Computed redesign of an antibody Fv against 8-oxo-dGTP diphosphatase

The target is 8-oxo-dGTP diphosphatase from Spirochaetaceae; the sequence may be one domain of it: MPKSVAGIIKKDQKFLLGKRKPGGSIGGKWEFPGGKVESKESLEDALKREFLEELDVEIEVNKFIVMKDFSTNGHKFKLYAFYIDLKSDNIKYNEHDKFDYFTIDEIKKLGDNFADSDKLLLEHL

The starting design is an antibody Fv with a heavy-chain and a light-chain variable domain, each numbered sequentially from its own first residue: VH: DVQLQQSGAELVRPGASVKLSCKASGYKFNFRHLHWVKQTPVHGLEWIGAIYQFSGDTAYSQKFKGKATKTADKSSSTAYMELRSLTSEDSAVYYCTIFDLEIDAFVYWGQGTLVTVSS VL: DIVMTQSPKSMSMSVGERVTLSCKASENIDWDVSWYQQKPEQSPKLLIYGADTRATGVPDRFTGSGSATDFTLTLSSVQAEDLADYYCGQDFDSGLTFGAGTKLELK

Here is the predicted structure of the unmutated complex.
């Protein structure tokens, strides 16, 4: 089963989301940053790699939150969520148009503009 | 060195409830979480559900939803499972076990708790 | 749910014989199979994970193989201490399931 990781950054009851650049299956949607786990890669290393690639930032991986199965149109994967901290405020926008902090209620109001798999994480935050 | 110590055997009447415990030692928070498994001669091993220790969330097999009302952890070292409305079909050995997320397997098992439901 | 079908249900073997146990999944589960050994009056013990990887301390006479729907556990030379029930289990999705087991008896 393919695996994906999501990095959850919480600040004052708000959560960091990134809006994906246009294109692909989640283009233009808001998400918790992360990505696919590569062959022979640990979950922690995948998170560190994805944040370096997408935000050009180092992170500290803190606590495992939950694993959720996701399936849509024959695509199945396991989503693993972790609380993390950014080691720097100076982030890059390599794969996202913008980043912002949202409360849970604000995330819910995004509706179809929020990544479908990440909706499974909200009740655990 | 992980060890799982389960509560002792239970003899209960139909319709009652029972609360089983599992105390973990040497268990670390990352990449591992606690599950419950039922064993009978007829069905073998059956997965009941999991508790995600940090979030406190639970997952249940559809078969055991409502029967095992929750998998609960009252402390970081002890997990609990309550079985409700007991019938003879609930007579079994119940294991707590640790699923390791890095290898995707049940690595550590408790000694099992025998539950006997008799009229 | 994904049904895991084990065969045979039981077998009697002599020490030194080669044994092959079968586990078939009701749908493609990639290589997301683990094998467990349960000796009489003991808890299950992990033998194989990821279809073919031996857990720490498992003798190399135990070999796991297969993918997709067909999986096997092979003992190259059965020992007296291998008297046990053997279970396969899948973790492909969140609805974890096990086979009904194979009982290995020694003559």
């Amino acid at each position: 089963m393919p695996k994906s990781v999501a990095g959850i950054i919480k600040k004052d009851q708000k959560f960091l989301l990134g809006k994906r650049k246009p294109g692909g299956s989640i283009g233009g949607k808001w998400e918790f940053p992360g990505g696919k786990v590569e062959s022979k890669e640990s979950l922690e290393d995948a998170l560190k790699r994805e944040f370096l690639e997408e935000l050009d930032v180092e992170i500290e991986v803190n606590k495992f939150i939950v694993m959720k199965d996701f399936s849509t149109n024959g695509h199945k994967f396991k989503l693993y969520a972790f609380y993390i901290d950014l080691k720097s405020d100076n982030i890059k926008y390599n794969e996202h148009d913008k980043f912002d902090y949202f409360t849970i209620d604000e995330i819910k109001k995004l509706g179809d503009n929020f990544a479908d798999s990440d909706k499974l994480l909200l009740e655990h935050l | 060195d992980v060890q799982l110590q389960q509560s002792g055997a239970e003899l209960v009447r139909p319709g009652a409830s029972v609360k089983l415990s599992c105390k973990a030692s040497g268990y670390k928070f990352n990449f591992r979480h606690l599950h419950w498994v039922k064993q009978t001669p007829v069905h073998g091993l059956e997965w009941i559900g999991a508790i995600y220790q940090f979030s406190g969330d639970t997952a249940y097999s559809q078969k055991f939803k409502g029967k095992a009302t929750k998998t609960a952890d009252k402390s970081s070292s002890t997990a609990y499972m309550e079985l409700r409305s007991l019938t003879s079909e609930d007579s079994a050995v119940y294991y707590c076990t640790i699923f390791d997320l890095e290898i995707d397997a049940f690595v550590y098992w408790g000694q099992g708790t025998l539950v006997t439901v008799s009229s | 749910d994904i049904v895991m079908t084990q065969s045979p249900k039981s077998m009697s073997m002599s020490v030194g014989e080669r044994v092959t146990l079968s586990c078939k999944a009701s749908e493609n589960i990639d290589w997301d199979v683990s094998w467990y050994q349960q000796k009489p009056e003991q808890s299950p013990k992990l033998l194989i994970y990821g279809a073919d990887t031996r857990a720490t301390g498992v003798p190399d006479r135990f070999t796991g193989s297969g993918s997709a729907t067909d999986f096997t556990l092979t003992l190259s030379s059965v020992q007296a201490e291998d008297l046990a029930d053997y279970y396969c289990g899948q973790d492909f999705d969140s609805g974890l399931t096990f086979g009904a087991g194979t009982k290995l008896e020694l003559k």

The structures and the binding effects described below were all calculated rather than measured in a laboratory, so whether any of these designs really binds is unknown.

Candidate 1. The replacement was heavy-chain F29V, in CDR-H1, made on the starting design, which served as the first working design. It is predicted to be harmless: predicted binding was unchanged. Heavy-chain F29 had no steady contact with the target, and V29 had none either. Exchanging a large aromatic side chain for a smaller greasy one therefore took nothing visible away from the interface, which probably explains the flat result. The working design kept F29.

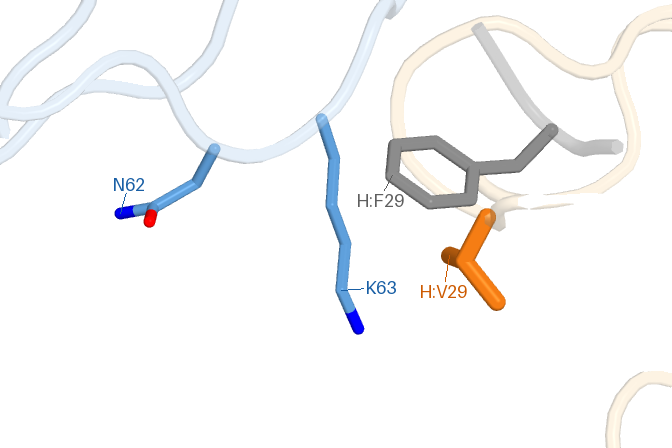
Close-up of heavy-chain F29V near target residues N62 and K63, with the old side chain in gray, the new one in orange and the target's residues in blue. Only one of the repeated predictions is pictured each time, with dashes for its possible hydrogen bonds; the description keeps to bonds found in a majority of the models.

Candidate 2. Three replacements were made together: heavy-chain D104R in CDR-H3 and light-chain D91R + D93G in CDR-L3. Predicted binding was reduced. In the working design, heavy-chain D104 formed a salt bridge with target K3, and light-chain D91 formed one with target K78 as well as a backbone H-bond to it. Light-chain D93 sat near target D69, an acid beside an acid. The modelled complex for the triple variant was not dependable, so its new contacts cannot be read. Placing arginines where acids had faced two target lysines probably hurt, but the three effects were not separated. All three original residues stayed.

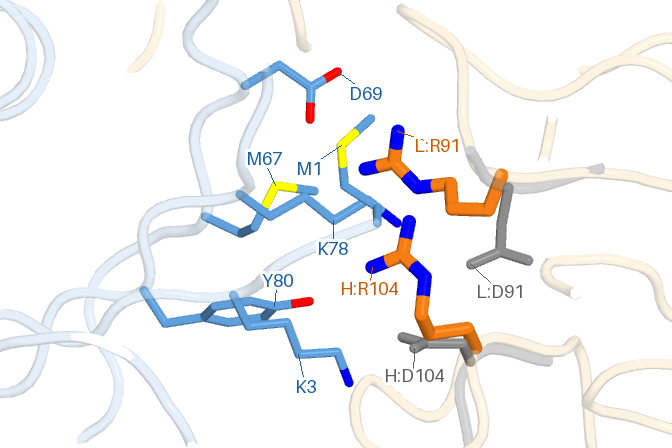
Close-up of light-chain D91R and heavy-chain D104R laid onto the earlier design's pose, with target residues including K3, D69 and K78.

Candidate 3. Light-chain S94K, in CDR-L3, was tried alone. The replacement is predicted to be harmful, with binding reduced. Light-chain S94 had bonded to target D69 twice over, through its side chain and through its backbone. A lysine might seem a natural partner for an acid, yet no trustworthy arrangement emerged for the variant. One plausible reason is size: a long side chain may not fit where a small serine had nestled against D69. Serine stayed in the working design.

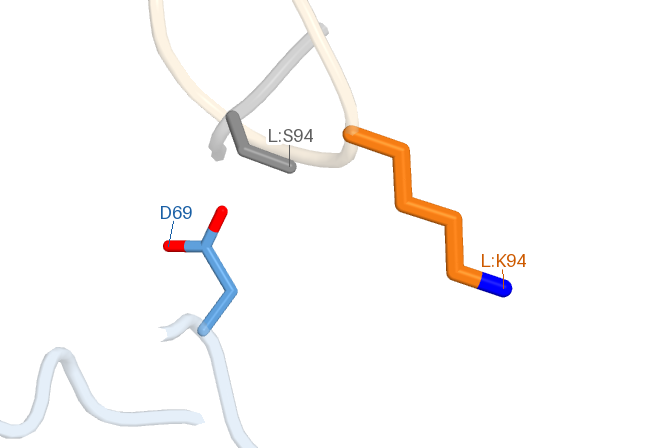
Close-up of light-chain S94K beside target residue D69.

Candidate 4. The replacement was heavy-chain E102S, in CDR-H3. Predicted binding was reduced, although heavy-chain E102 had made only glancing contact with target S42 and L43. The variant's modelled position was too uncertain to show what S102 would do. Serine is smaller than glutamate and carries no charge, so the loss may reflect a need for an acid here, but the slight contacts do not establish that. E102 was retained.

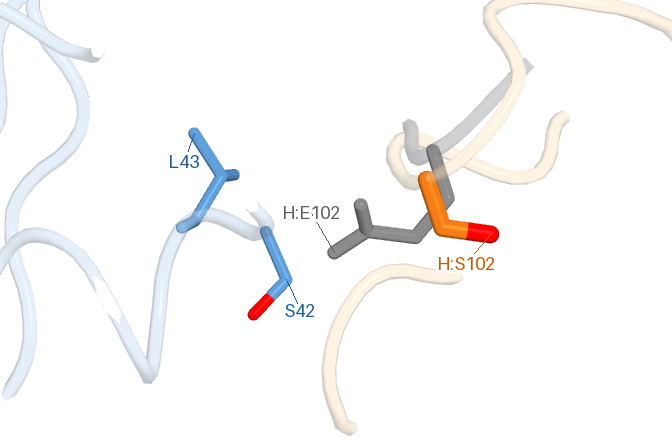
Close-up of heavy-chain E102S with target residues S42 and L43.

Candidate 5. Heavy-chain D57S, in CDR-H2, came next, and predicted binding was improved. Both the old aspartate and the new serine formed an H-bond to target H124 and packed against it, so the local contacts look the same. Elsewhere, heavy-chain E102 gained a side-chain H-bond to the backbone of target L43, while heavy-chain F31 lost its packing on target F82. A small, uncharged polar residue seems to be enough to hold H124, though the contacts do not fully explain the gain. S57 was carried forward into the working design.

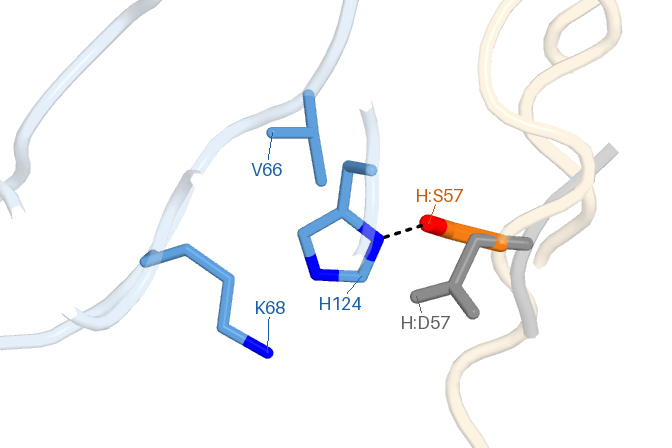
Close-up of heavy-chain D57S with target residues V66, K68 and H124.

Candidate 6. Light-chain D32I, in CDR-L1, was built on the design carrying S57. It is predicted to be strongly harmful. The side chain of light-chain D32 had formed an H-bond to the backbone of target M1. Isoleucine has a purely hydrocarbon side chain and cannot make such a bond, which is the likely reason for the large drop. No reliable placement was found for the variant, so any substitute contacts remain unknown. D32 stayed.

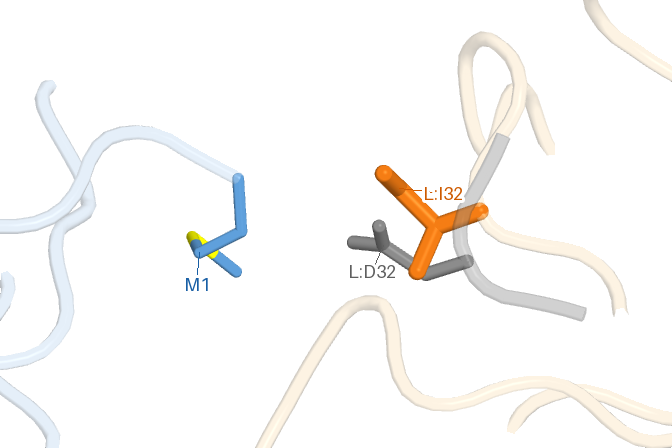
Close-up of light-chain D32I beside target residue M1.

Candidate 7. The replacement was heavy-chain F54I, in CDR-H2. Predicted binding was greatly reduced. Heavy-chain F54 had packed on target K63, laying an aromatic side chain against the lysine. Isoleucine is also hydrophobic but is smaller and not aromatic, so hydrophobicity alone appears insufficient at this position. The model gave no clear view of how I54 would sit. The working design kept F54.

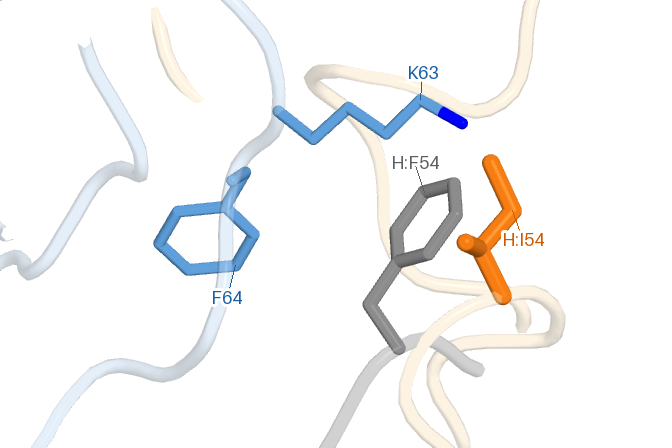
Close-up of heavy-chain F54I laid onto the earlier design's pose, with target residues K63 and F64.

Candidate 8. Light-chain F92I, in CDR-L3, posed a similar question on the other chain. Here too predicted binding was greatly reduced. Light-chain F92 had packed on target M1, a contact between two hydrophobic side chains. Isoleucine keeps the greasy character but loses the aromatic ring, and that loss is the probable cause. The variant's pose was too unsettled to say whether any contact with M1 survived. F92 remained.

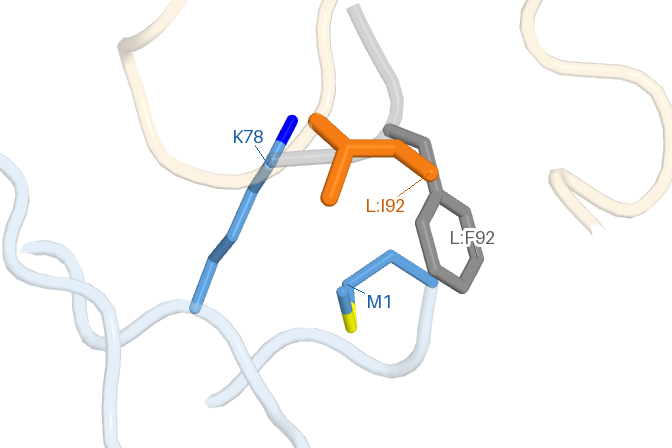
Close-up of light-chain F92I laid onto the earlier design's pose, with target residues M1 and K78.

Candidate 9. Three replacements were combined: heavy-chain F54T in CDR-H2, light-chain D30N in CDR-L1 and light-chain F92L in CDR-L3. Together they are predicted to be strongly harmful. Before the change, heavy-chain F54 packed on target K63, light-chain F92 packed on target M1, and the side chain of light-chain D30 formed an H-bond to the M1 backbone. The new arrangement could not be modelled with confidence. Removing two aromatic side chains at once is a likely contributor, while the share due to D30N cannot be told. None of the three was adopted.

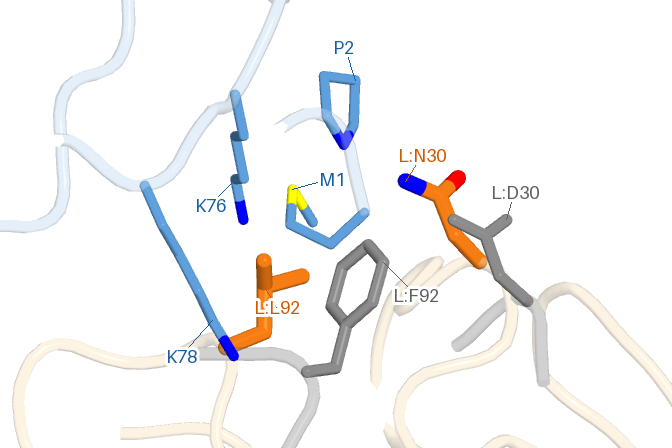
Close-up of light-chain F92L and D30N, with target residues M1, P2, K76 and K78.

Candidate 10. Heavy-chain L101R + E102Q, both in CDR-H3, were joined with light-chain D93S in CDR-L3. Predicted binding was greatly reduced. Heavy-chain L101 had packed on target L43, F64 and Y80, a largely hydrophobic patch. Heavy-chain E102 had packed on target S42 and bonded through its side chain to the backbone of L43, while light-chain D93 only brushed target D69. A charged arginine in place of leucine is a poor match for such a patch and may account for much of the loss, but the trio was not taken apart and its pose was unclear. The working design was left as it was.

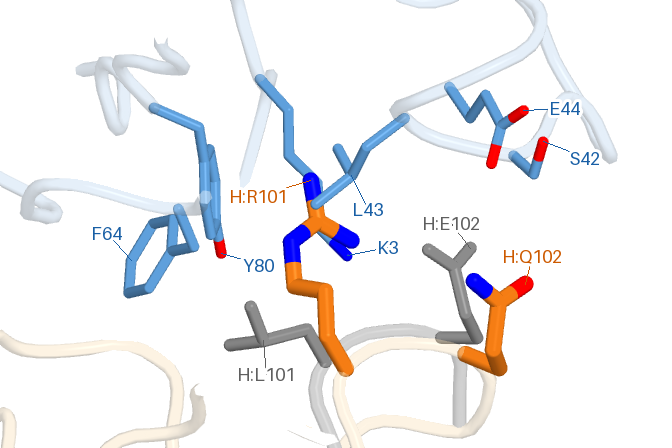
Close-up of heavy-chain L101R and E102Q laid onto the earlier design's pose, with target residues including S42, L43, F64 and Y80.

Candidate 11. The replacement was heavy-chain E102D, in CDR-H3, which shortens the side chain while keeping its negative charge. Predicted binding was improved. Both glutamate and aspartate packed on target S42 and made a side-chain H-bond to the backbone of target L43. The listed contacts are therefore identical and do not explain the gain; they show only that the shorter acid can do the same job. D102 joined S57 in the working design.

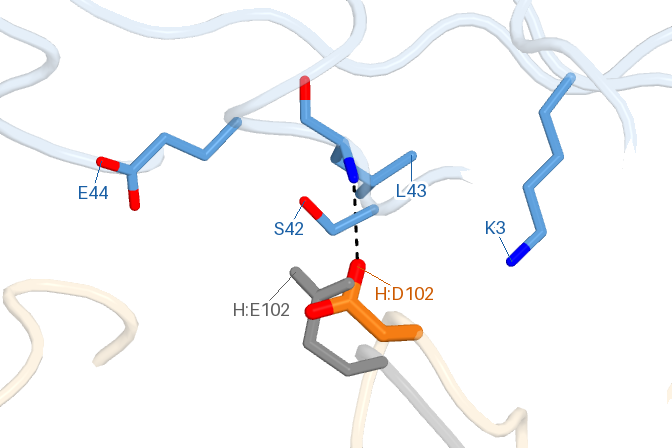
Close-up of heavy-chain E102D with target residues K3, S42, L43 and E44.

Candidate 12. Three replacements were made at once: heavy-chain H33V in CDR-H1 and light-chain D91T + F92Y in CDR-L3. Predicted binding was greatly improved. Heavy-chain V33 packed on target F64, as H33 had. Light-chain T91 kept the backbone H-bond to target K78 but gave up the salt bridge. Light-chain Y92 still packed on target M1 and added a backbone H-bond to K78. In CDR-H1, heavy-chain F31 gained packing on target E44, while N30 lost its packing on K63 and a backbone-to-backbone H-bond with F64. Keeping an aromatic residue at position 92 fits the result, but no single replacement can claim the gain. All three were carried forward.

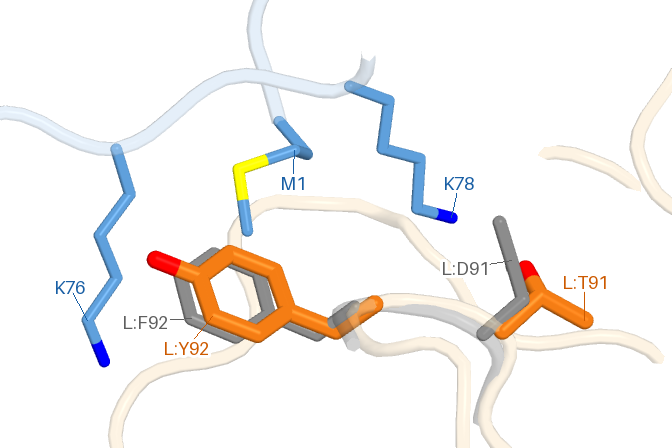
Close-up of light-chain F92Y and D91T with target residues M1, K76 and K78.

Candidate 13. Light-chain D52S, in CDR-L2, was tested on this updated design. The replacement is predicted to be harmless, leaving binding unchanged. Neither D52 nor S52 had a steady contact with the target. Removing a charge at a position that does not touch the target would be expected to matter little, and that is the simplest reading. The working design kept D52.

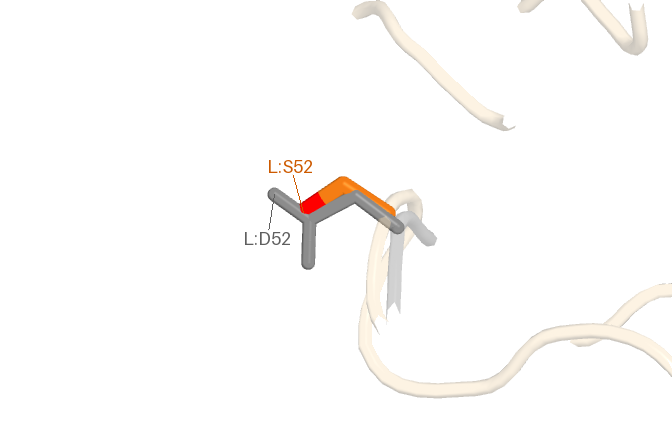
Close-up of light-chain D52S, where no target residue is close enough to be drawn.

Candidate 14. The replacement was heavy-chain F31V, in CDR-H1. Predicted binding was unchanged, even though the contacts shrank considerably. Heavy-chain F31 had packed on target L43, E44, V61 and F82, whereas the smaller V31 only grazed L43 and F82. The contact list does not explain why so much lost packing cost nothing. It suggests that contact at this position counts for less than its extent implies. F31 was kept.

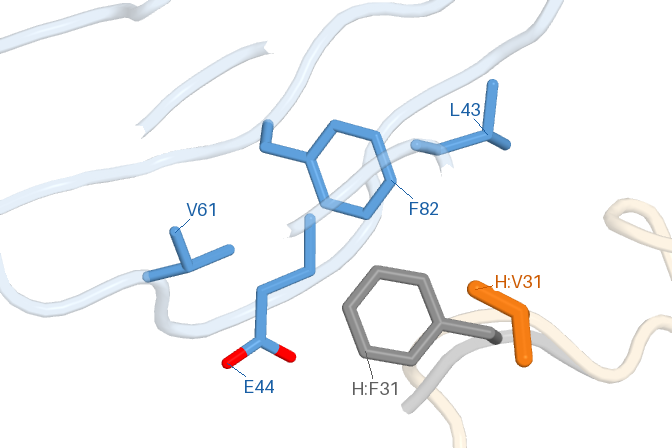
Close-up of heavy-chain F31V with target residues L43, E44, V61 and F82.

Candidate 15. Heavy-chain V33T in CDR-H1 was combined with light-chain Y92F + D93N in CDR-L3. Predicted binding was unchanged. Heavy-chain T33 packed on target F64 just as V33 had, and light-chain N93, like D93, lay only at the fringe of target D69 and K78. Light-chain F92 kept its packing on target M1 but lost the backbone H-bond to K78. That bond may therefore be dispensable while an aromatic ring is present, although offsetting effects among the three cannot be excluded. The working design retained V33, Y92 and D93.

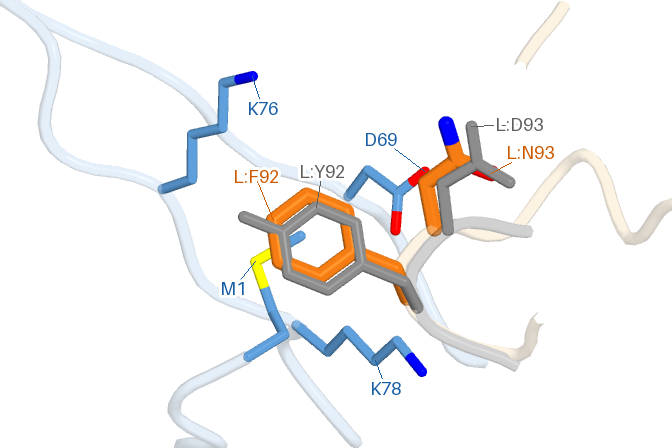
Close-up of light-chain Y92F and D93N with target residues M1, D69, K76 and K78.

Candidate 16. Light-chain Y92L, in CDR-L3, was tried alone. Predicted binding was reduced. Light-chain L92 still packed on target M1 but lost the backbone H-bond to target K78, while heavy-chain D104 gained a salt bridge with K78. The new salt bridge did not rescue the candidate. Leucine is hydrophobic but not aromatic, and the missing ring is the likeliest reason. Y92 stayed.

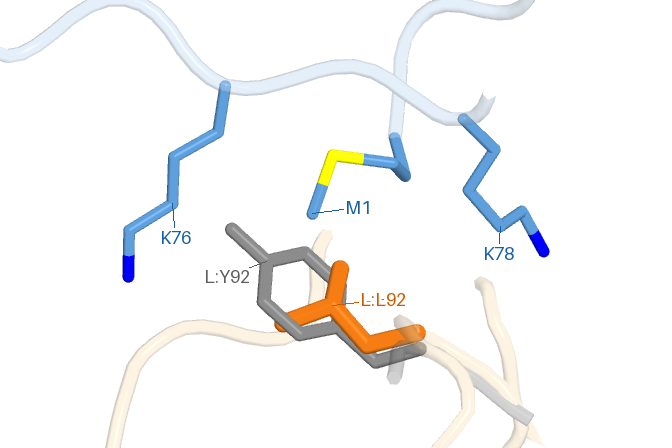
Close-up of light-chain Y92L with target residues M1, K76 and K78.

The best design overall was the one produced by candidate 12, carrying heavy-chain H33V + D57S + E102D and light-chain D91T + F92Y. Its predicted binding was greatly improved over the starting design, and its modelled interface was confident: VH: DVQLQQSGAELVRPGASVKLSCKASGYKFNFRVLHWVKQTPVHGLEWIGAIYQFSGSTAYSQKFKGKATKTADKSSSTAYMELRSLTSEDSAVYYCTIFDLDIDAFVYWGQGTLVTVSS VL: DIVMTQSPKSMSMSVGERVTLSCKASENIDWDVSWYQQKPEQSPKLLIYGADTRATGVPDRFTGSGSATDFTLTLSSVQAEDLADYYCGQTYDSGLTFGAGTKLELK

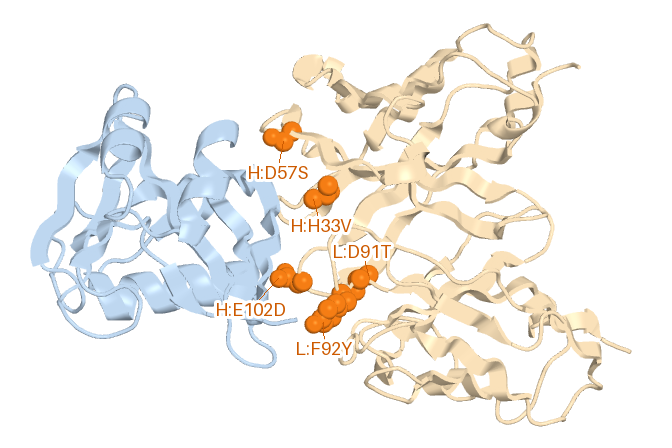
The whole final complex, with the target in pale blue, the binder in pale orange and the side chains that differ from the start as orange spheres.

What this target wants from a binder, as far as the predictions go, is aromatic contact at two positions, supported by well-placed polar groups. Heavy-chain position 54, against target K63, favors phenylalanine; isoleucine alone was strongly harmful. Light-chain position 92, against target M1, favors tyrosine or phenylalanine over isoleucine or leucine. Heavy-chain position 101 faces target L43, F64 and Y80 and suits leucine, with arginine disfavored only as part of a combination.

Among the polar positions, light-chain D32 should keep a side chain able to bond to the M1 backbone, and light-chain S94 should stay small beside target D69. Heavy-chain position 102 favors a short acid near target S42 and L43, and position 57 favors serine at target H124. An acid at heavy-chain 104 suits target K3. Light-chain 91 can apparently lose its acid, since threonine appeared in a much improved combination, but arginine there is best avoided, with the caution that it was tested only alongside other changes.

Some positions look forgiving: heavy-chain 29 and light-chain 52, which do not touch the target, and heavy-chain 31, which does. Heavy-chain 33 accepted valine and threonine within combinations. The predictions favor spending changes elsewhere, and avoiding greasy replacements for bonding acids or non-aromatic ones for the two key rings.